Reworking a nanobody against an NTF2 family protein from Paenibacillus

The surface this binder covers is a shallow, mixed patch. Acidic and aromatic side chains on the target's strands form its middle, a short helical stretch rich in polar groups borders one side, and a loop carrying an aspartate and a tyrosine borders the other. The target is a nuclear transport factor 2 family protein from Paenibacillus, and the binder is a nanobody, a single antibody domain that reaches its target mainly through three loops, CDR1, CDR2 and CDR3. Every structure here is a computed model, and every verdict on binding is a prediction drawn from such models, not a measurement.

Target sequence: MAQNDIEAGLPQTIRDFFRASNAHRTEDLLACFADNGEVLDDGGRYEGRDMIRAWSGQNYIGARVHAEPIGMEPREGEWAVQVDITGDYPGGPYRFWFCFTLDQGRISKLEIMEVSA

Starting nanobody sequence: QVQLVESGGGLVQAGGSLKVSCAASGRTFALYAVAWFRQAPGKEREFVSGINIRGDTKYADSVKGRFTISRDNTKNTVSLQMDSLKPEDTAVYYCAAVRLSVVITEPPEGYRYWGQGTQVTVSS

Structure prediction before any mutation:
């Protein structure tokens, strides 16, 4: 679906995150995070904007991903978004949970997990 | 939780060939950049060869032209074909992986998952 109801249910900051992801605009992506924000991905922890920039260049925007939200489960201060990921590599889409924690309208934590088998 | 299992190590005469393979359990290897490292007694672990999620490859100078890394995503494996083996190639060979990397990193710190290793011994 080119436009889906999932995005309408997400906070603006999370919608901005996916927009920056798919436009491959690294500084717009980083602006979505709190100064002390962190990404947890595949056992790695990337705290602060410099570390998140490095993670994105190696593992996310650098792979020229397209991230498509396909479901979400809101909670108190937290959003679990199911995301289909394709990129500049063979195969896919591959399905992940993107679990966002917001603090004062910014992402304080993003945890990325593969959907369990 | 990705577990990596190497196989195919053994004893071989100098000039011979051996193929080592790395399989991942529980997850699709297609999402992983994979590298082989080796460690001889008394030496530091060194990069041998790597293959990223796009299929690009890199080789240490000491093995170029003799070793070939390949991936088969339908069989969920990465293999290292080792030809023209020399006694200097004797080492424990380790498979290492990191998710969604387009970079073929040479330092071992760039990899999150490691196998237990398989011994390759090249006799003179």

Residues are numbered sequentially along each chain. In the starting model, the binder's R99 forms salt bridges with target D41 and D42, and its Y113 also bonds to D42. Binder R27 pairs with target E114, and L31 lies against Y94. In CDR2, I53 and R54 meet target Y89, with R54 also pairing with D88. Further along CDR3, L100 touches Y89, V102 touches A63 and V103 touches Q58. This is the first current lead; each design below is compared with the lead of the moment.

1. The first design makes two CDR3 replacements, L100I and V103Q. Taken alone, the L100I/V103Q design may well bind the target more tightly than the current lead, by prediction, and it becomes the new lead. Binder residue 100 moves its contact from target Y89 to N59. At 103, valine only rests on Q58, whereas glutamine rests there and also hydrogen-bonds to it. Neighboring V102 gains contact with Q58 and G62. A polar side chain facing polar Q58 probably helps, though the two replacements are not separated.

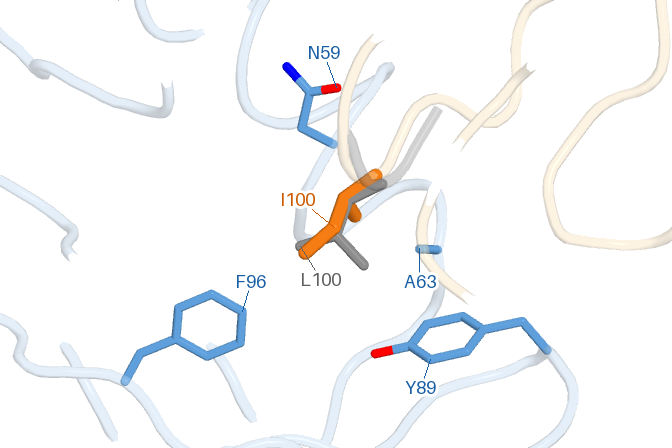
Close-up of L100I near target residues N59, A63, Y89 and F96, with the old side chain in gray, the new one in orange and the target's residues in blue. In every panel, a dashed line is a polar contact in that particular model; a bond that most other predictions lack is treated as absent in the text.

2. This design pairs A30V in CDR1 with R99Y in CDR3. Here is what A30V/R99Y does to this binder: it lowers predicted affinity, and by a wide margin, so the lead stays. V30 settles against target Y94, which A30 only grazed. R99 had salt bridges with D41, D42 and E114; Y99 still lies against D41, D42 and F96 but carries no charge. Binder R27 also loses its salt bridge with E114, while T28 gains a hydrogen bond there. The likeliest reason is the loss of positive charge amid target acids.

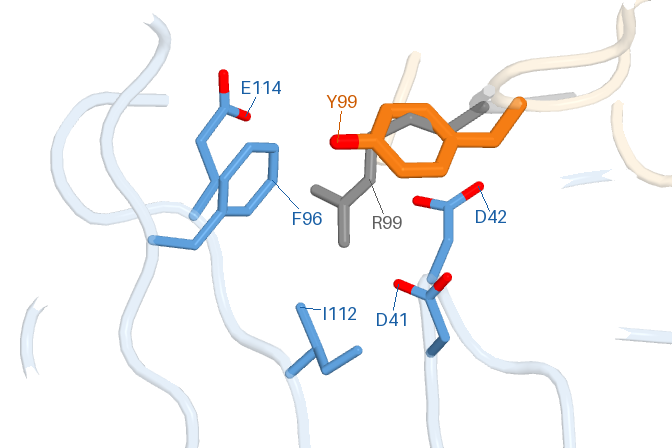
Close-up of R99Y near target residues D41, D42, F96, I112 and E114.

3. Two neighbors in CDR1 change here, L31F and Y32I. Predicted binding to the target after L31F/Y32I is much reduced, tentatively, and the lead is kept. Before the change, L31 sits against target Y89 and Y94, and Y32 lies at the edge of D42 and E114. Afterwards, neither new side chain has a placement that can be trusted, so the contacts cannot say why the design falls so far.

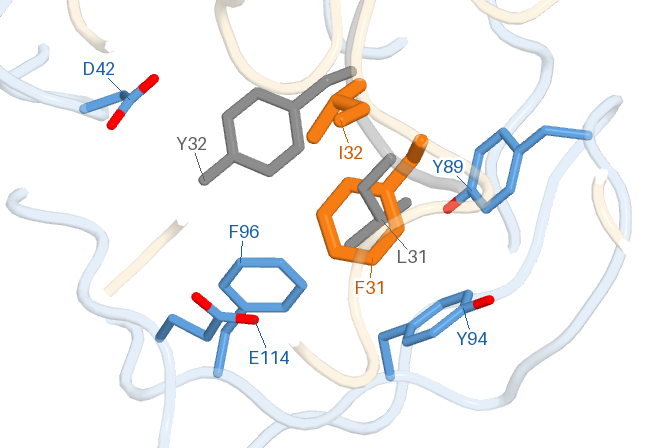
Close-up of L31F and Y32I near target residues D42, Y89, Y94, F96 and E114.

4. This design changes CDR3 with I100L, which restores the starting residue, and Q103F. The I100L/Q103F design is classed as affinity-reducing, by prediction, and is not carried forward. L100 keeps N59 and regains target Y89. F103 still covers Q58 but loses the hydrogen bond Q103 made to it. Elsewhere, binder Y32 gains a hydrogen bond to D42, and the R112 side chain gains one to the backbone of G43. Phenylalanine cannot replace the side-chain hydrogen bond to Q58, which may account for part of the drop.

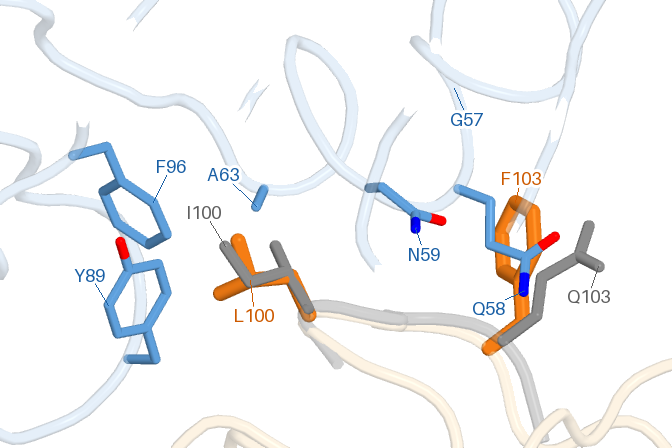
Close-up of I100L and Q103F near target residues G57, Q58, N59, A63, Y89 and F96.

5. Two arginines are replaced, R54H in CDR2 and R99S in CDR3. What R54H/R99S produces, where the target is concerned, is far weaker predicted binding, and the lead stands. R54 had paired with target D88 and lain along Y89, while R99 had held D41, D42 and E114. Neither replacement has a dependable placement in the model. Serine is short and uncharged, so losing the charge at 99 is a reasonable suspect, but the share due to R54H is unknown.

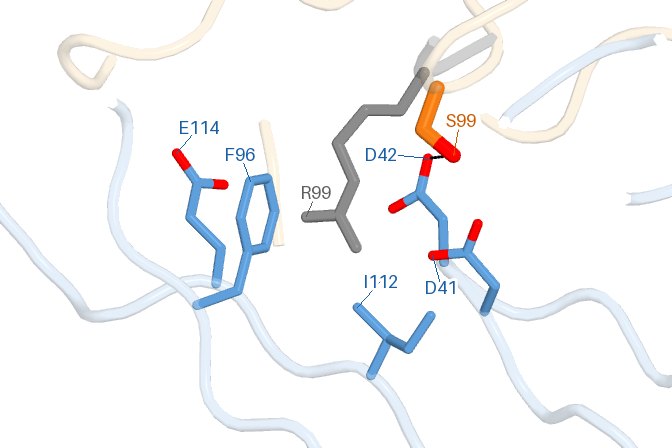
Close-up of R99S near target residues D41, D42, F96, I112 and E114.

6. This design alters CDR1 with T28A and L31I. Should the binder carry T28A/L31I, its affinity for the target is expected to hold steady, and the lead does not change. T28 only brushes target Y94, and A28 makes no lasting contact. I31 gives up L31's contact with Y89 but keeps the one with Y94. Isoleucine is about as large and greasy as leucine, which may be why little changes.

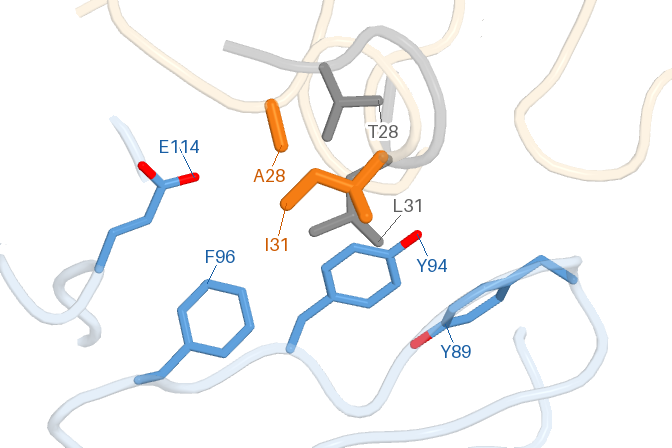
Close-up of L31I and T28A near target residues Y89, Y94, F96 and E114.

7. Two CDR3 arginines become hydrophobic, R99M and R112L. Taken alone, the R99M/R112L design may well bind the target less tightly than the current lead, by prediction, and it is set aside. M99 still rests on target D42 and F96, but the salt bridges with D41, D42 and E114 are gone. R112 lay against G43; L112 only skims D42, G44 and Y46. Binder V102 also lets go of G62. Methionine fills space without answering the acids, a plausible cause that R112L leaves unproven.

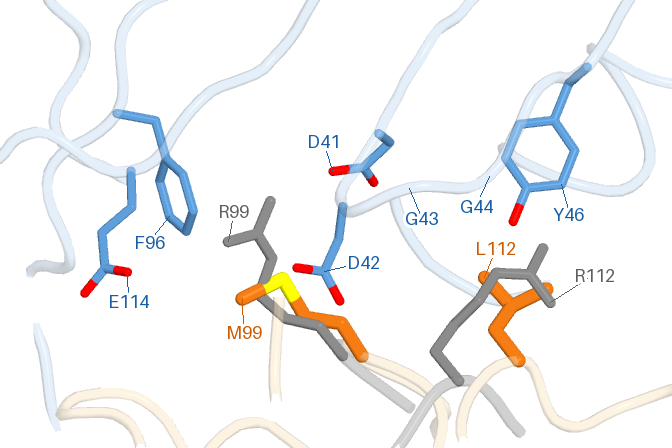
Close-up of R99M and R112L near target residues D41, D42, G43, G44, Y46, F96 and E114.

8. This design combines R54Q in CDR2 with S101G in CDR3. Here is what R54Q/S101G does to this binder: it raises affinity, by prediction, and the design becomes the new lead. R54's salt bridge with target D88 gives way to a hydrogen bond from the Q54 side chain to D88's backbone. S101 merely neared Q58 and N59; G101 hydrogen-bonds through its own backbone to the backbone of Q58 and to N59. At the CDR1 end, the Q1 backbone now bonds to D42, the R27 side chain to the backbone of V115, and T28 to E114. Glycine, having no side chain, may let the loop come closer to the helix.

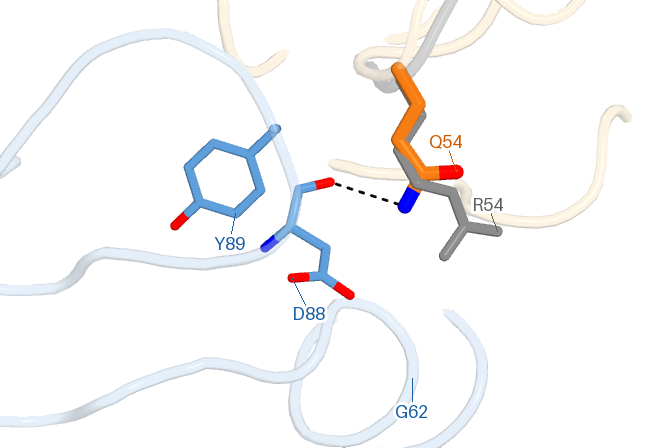
Close-up of R54Q near target residues G62, D88 and Y89.

9. Three replacements come together: Q54R in CDR2, and I100F and G110Q in CDR3. Predicted binding to the target after Q54R/I100F/G110Q is much reduced, tentatively, and the lead is kept. R54 lies over target D88 and Y89 without the hydrogen bond Q54 made. F100 keeps N59 and adds F96, while position 110 has no lasting contact either way. The bonds from Q1, R27 and T28 to D42, V115 and E114 disappear. Their loss may matter more than the added contact, but the model does not show which replacement causes it.

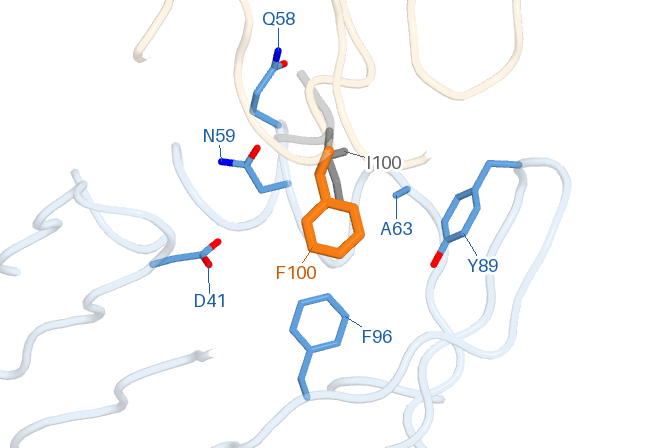
Close-up of I100F near target residues D41, Q58, N59, A63, Y89 and F96.

10. This design carries L31G in CDR1 with G101S and Y113H in CDR3. The L31G/G101S/Y113H design is classed as strongly affinity-reducing, by prediction, and the lead remains. L31 covered target Y89, Y94 and F96; G31 hardly reaches Y94. S101 loses the backbone hydrogen bonds to Q58 and N59. H113 still bonds to D42's side chain but not to its backbone. The Q1, R27 and T28 bonds vanish too. Glycine leaves the aromatic patch without a hydrophobic partner, probably one cause among several.

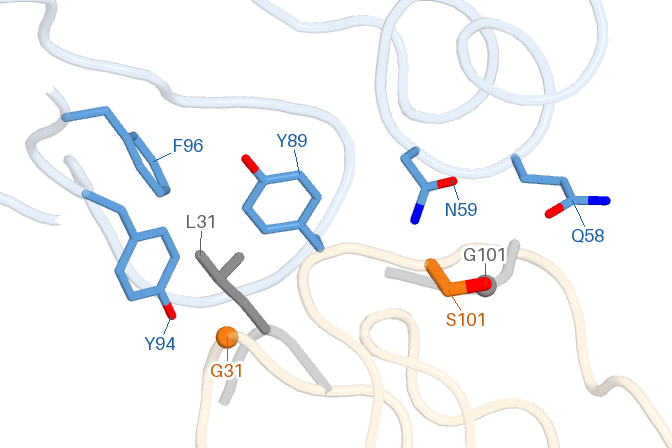
Close-up of L31G and G101S near target residues Q58, N59, Y89, Y94 and F96.

11. The replacements here are L31Y in CDR1, and I100T and G101R in CDR3. What L31Y/I100T/G101R produces, where the target is concerned, is weaker predicted binding, so it is not carried forward. Y31 keeps target Y89, Y94 and F96 and adds a hydrogen bond to E114. T100 stays against N59. R101 reaches Q58 and N59 with its side chain, but G101's backbone bonds to them are lost, as are those of Q1, R27 and T28. A bulky arginine may keep the loop's backbone from the helix.

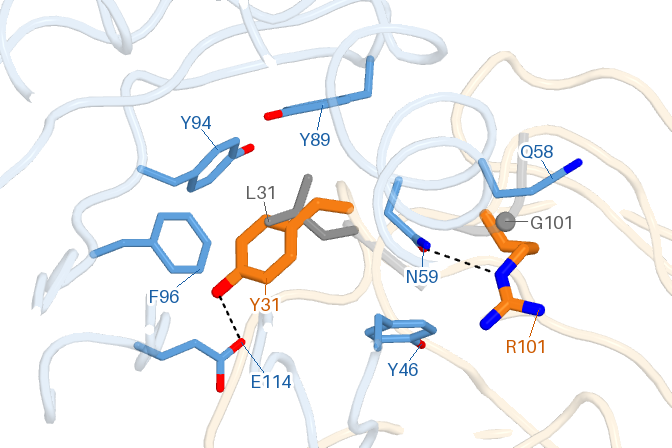
Close-up of L31Y and G101R near target residues Y46, Q58, N59, Y89, Y94, F96 and E114.

12. Two CDR3 positions change, I100Y and R112L. Should the binder carry I100Y/R112L, its affinity for the target is expected to fall, and the lead stands. Y100 keeps N59 and adds target Y89. R112 had rested on G43 and hydrogen-bonded to Y46; L112 only skims D42. Leucine cannot form the side-chain hydrogen bond arginine made, which may contribute, although I100Y could also be at fault.

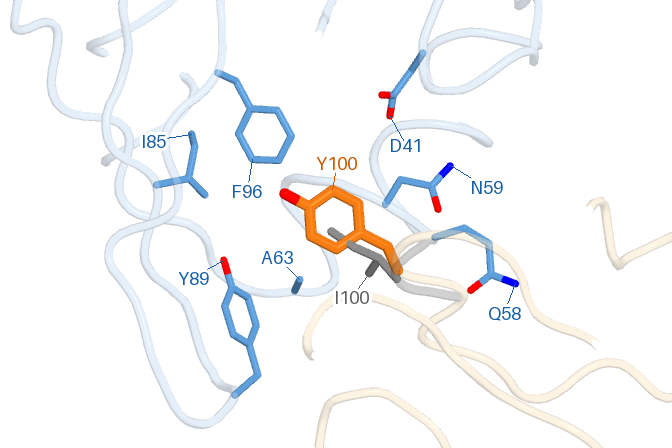
Close-up of I100Y near target residues D41, Q58, N59, A63, I85, Y89 and F96.

13. This design joins A30P in CDR1 with R112H in CDR3. Taken alone, the A30P/R112H design may well bind the target as tightly as the current lead, by prediction, and the lead is unchanged. P30, like A30, only grazes target Y94. H112 gives up R112's contacts with G43 and Y46, but its side chain hydrogen-bonds to the backbone of D42. Histidine is still polar, so one hydrogen bond may stand in for another.

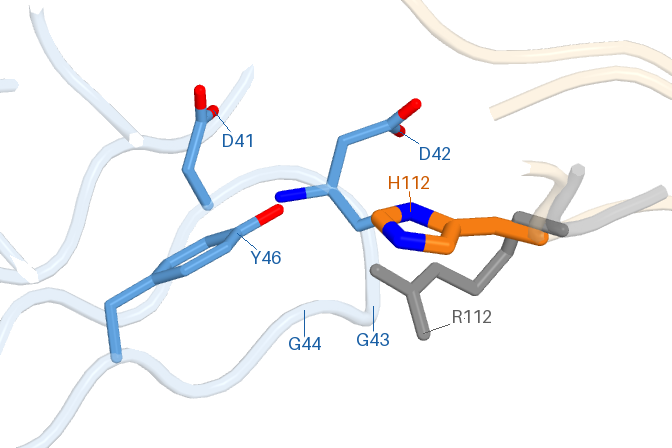
Close-up of R112H near target residues D41, D42, G43, G44 and Y46.

14. L31V and Y32H in CDR1 are combined with R99Y in CDR3. Here is what L31V/Y32H/R99Y does to this binder: it lowers predicted affinity sharply, and the lead is kept. The lead has L31 on target Y89, Y94 and F96, Y32 bonded to D42, and R99 paired with D41, D42 and E114. None of the new side chains is placed reliably. Losing arginine's charge is again a likely factor, but the individual effects cannot be separated.

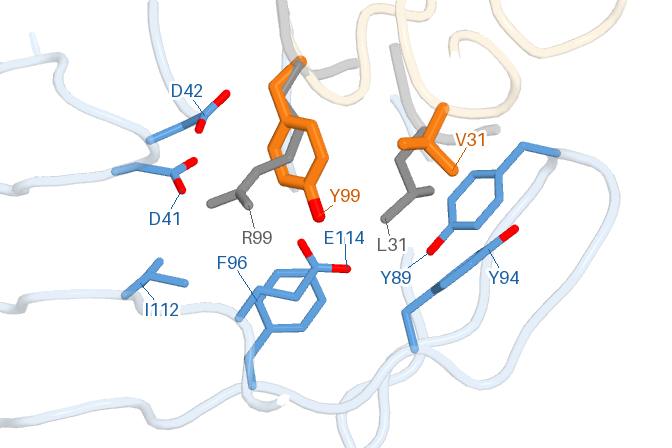
Close-up of R99Y and L31V near target residues D41, D42, Y89, Y94, F96, I112 and E114.

15. This design returns three positions to their starting residues: Q54R in CDR2, and I100L and Q103V in CDR3. Predicted binding to the target after Q54R/I100L/Q103V is much reduced, tentatively, and the lead remains. R54 recovers its salt bridge with target D88 and its contact with Y89. L100 touches both N59 and Y89, and V103 keeps the backbone hydrogen bond to Q58 that Q103 made. The Q1, R27 and T28 bonds are lost again. The restored salt bridge evidently does not compensate in the model, and the local contacts do not explain so large a fall.

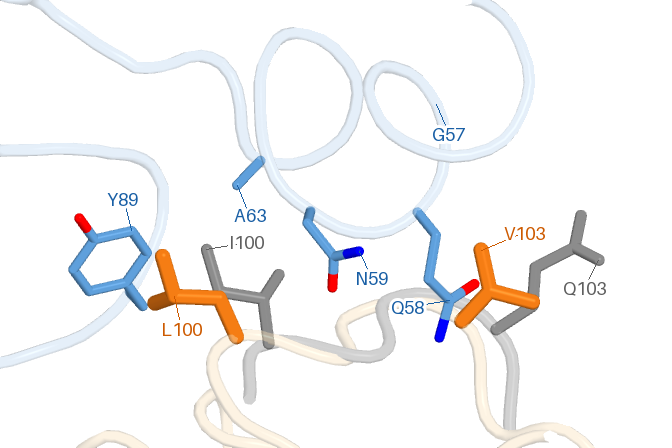
Close-up of I100L and Q103V near target residues G57, Q58, N59, A63 and Y89.

16. The replacements are A33S at the end of CDR1, I53L in CDR2 and R112H in CDR3. The A33S/I53L/R112H design is classed as affinity-enhancing, by prediction, and becomes the new lead. L53 rests on target Y89 as I53 did, and position 33 has no lasting contact before or after. H112 trades R112's contacts with G43 and Y46 for a side-chain hydrogen bond to D42's backbone, while V102's backbone gains a bond to Q58. These modest changes do not clearly explain the gain or show which replacement brings it.

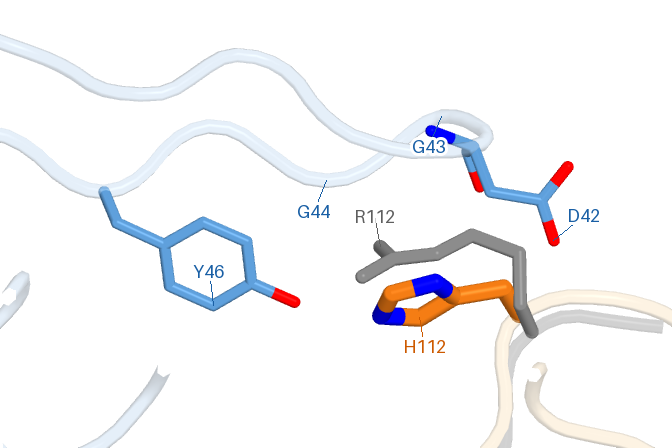
Close-up of R112H near target residues D42, G43, G44 and Y46.

That last design is the overall best, and its predicted binding is far stronger than that of the starting nanobody.

Final nanobody sequence: QVQLVESGGGLVQAGGSLKVSCAASGRTFALYSVAWFRQAPGKEREFVSGINLQGDTKYADSVKGRFTISRDNTKNTVSLQMDSLKPEDTAVYYCAAVRIGVQITEPPEGYHYWGQGTQVTVSS

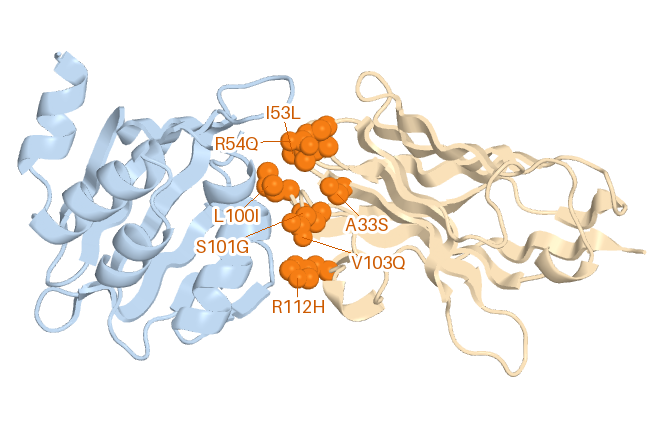
The whole final complex, with the target in pale blue, the binder in pale orange and the side chains that differ from the start as orange spheres.

What this target wants, as far as the predictions go, is a positive charge at its acidic center. Binder R99 answers D41, D42 and E114, and every design that replaces it, with tyrosine, serine or methionine, is predicted to bind less well, though always alongside other changes. Y113 and Y32 add bonds to D42; the designs that alter them also fare worse, again in company.

Against the aromatic patch of Y89, Y94 and F96, the predictions favor leucine at 31. Isoleucine appears tolerated, while phenylalanine, valine, glycine and tyrosine all occur in weaker designs. At 53, leucine or isoleucine can cover Y89.

Beside the helix, the favored CDR3 stretch is isoleucine at 100, glycine at 101 and glutamine at 103. Glycine's backbone meets Q58 and N59, and the designs that put serine or arginine there lose those bonds. Larger or different side chains at 100 often add contact without better predicted binding, so more contact is not a sufficient goal.

At the edges, glutamine at 54 is favored over a return to arginine, even though arginine can pair with D88. Position 112 accepts arginine or histidine, but leucine appears only in weaker designs. The main things to avoid are removing the charge at 99, crowding the loop at 101 and trading polar partners for greasy bulk. Because the replacements were tried in groups, these remain leanings, not proven rules for single residues.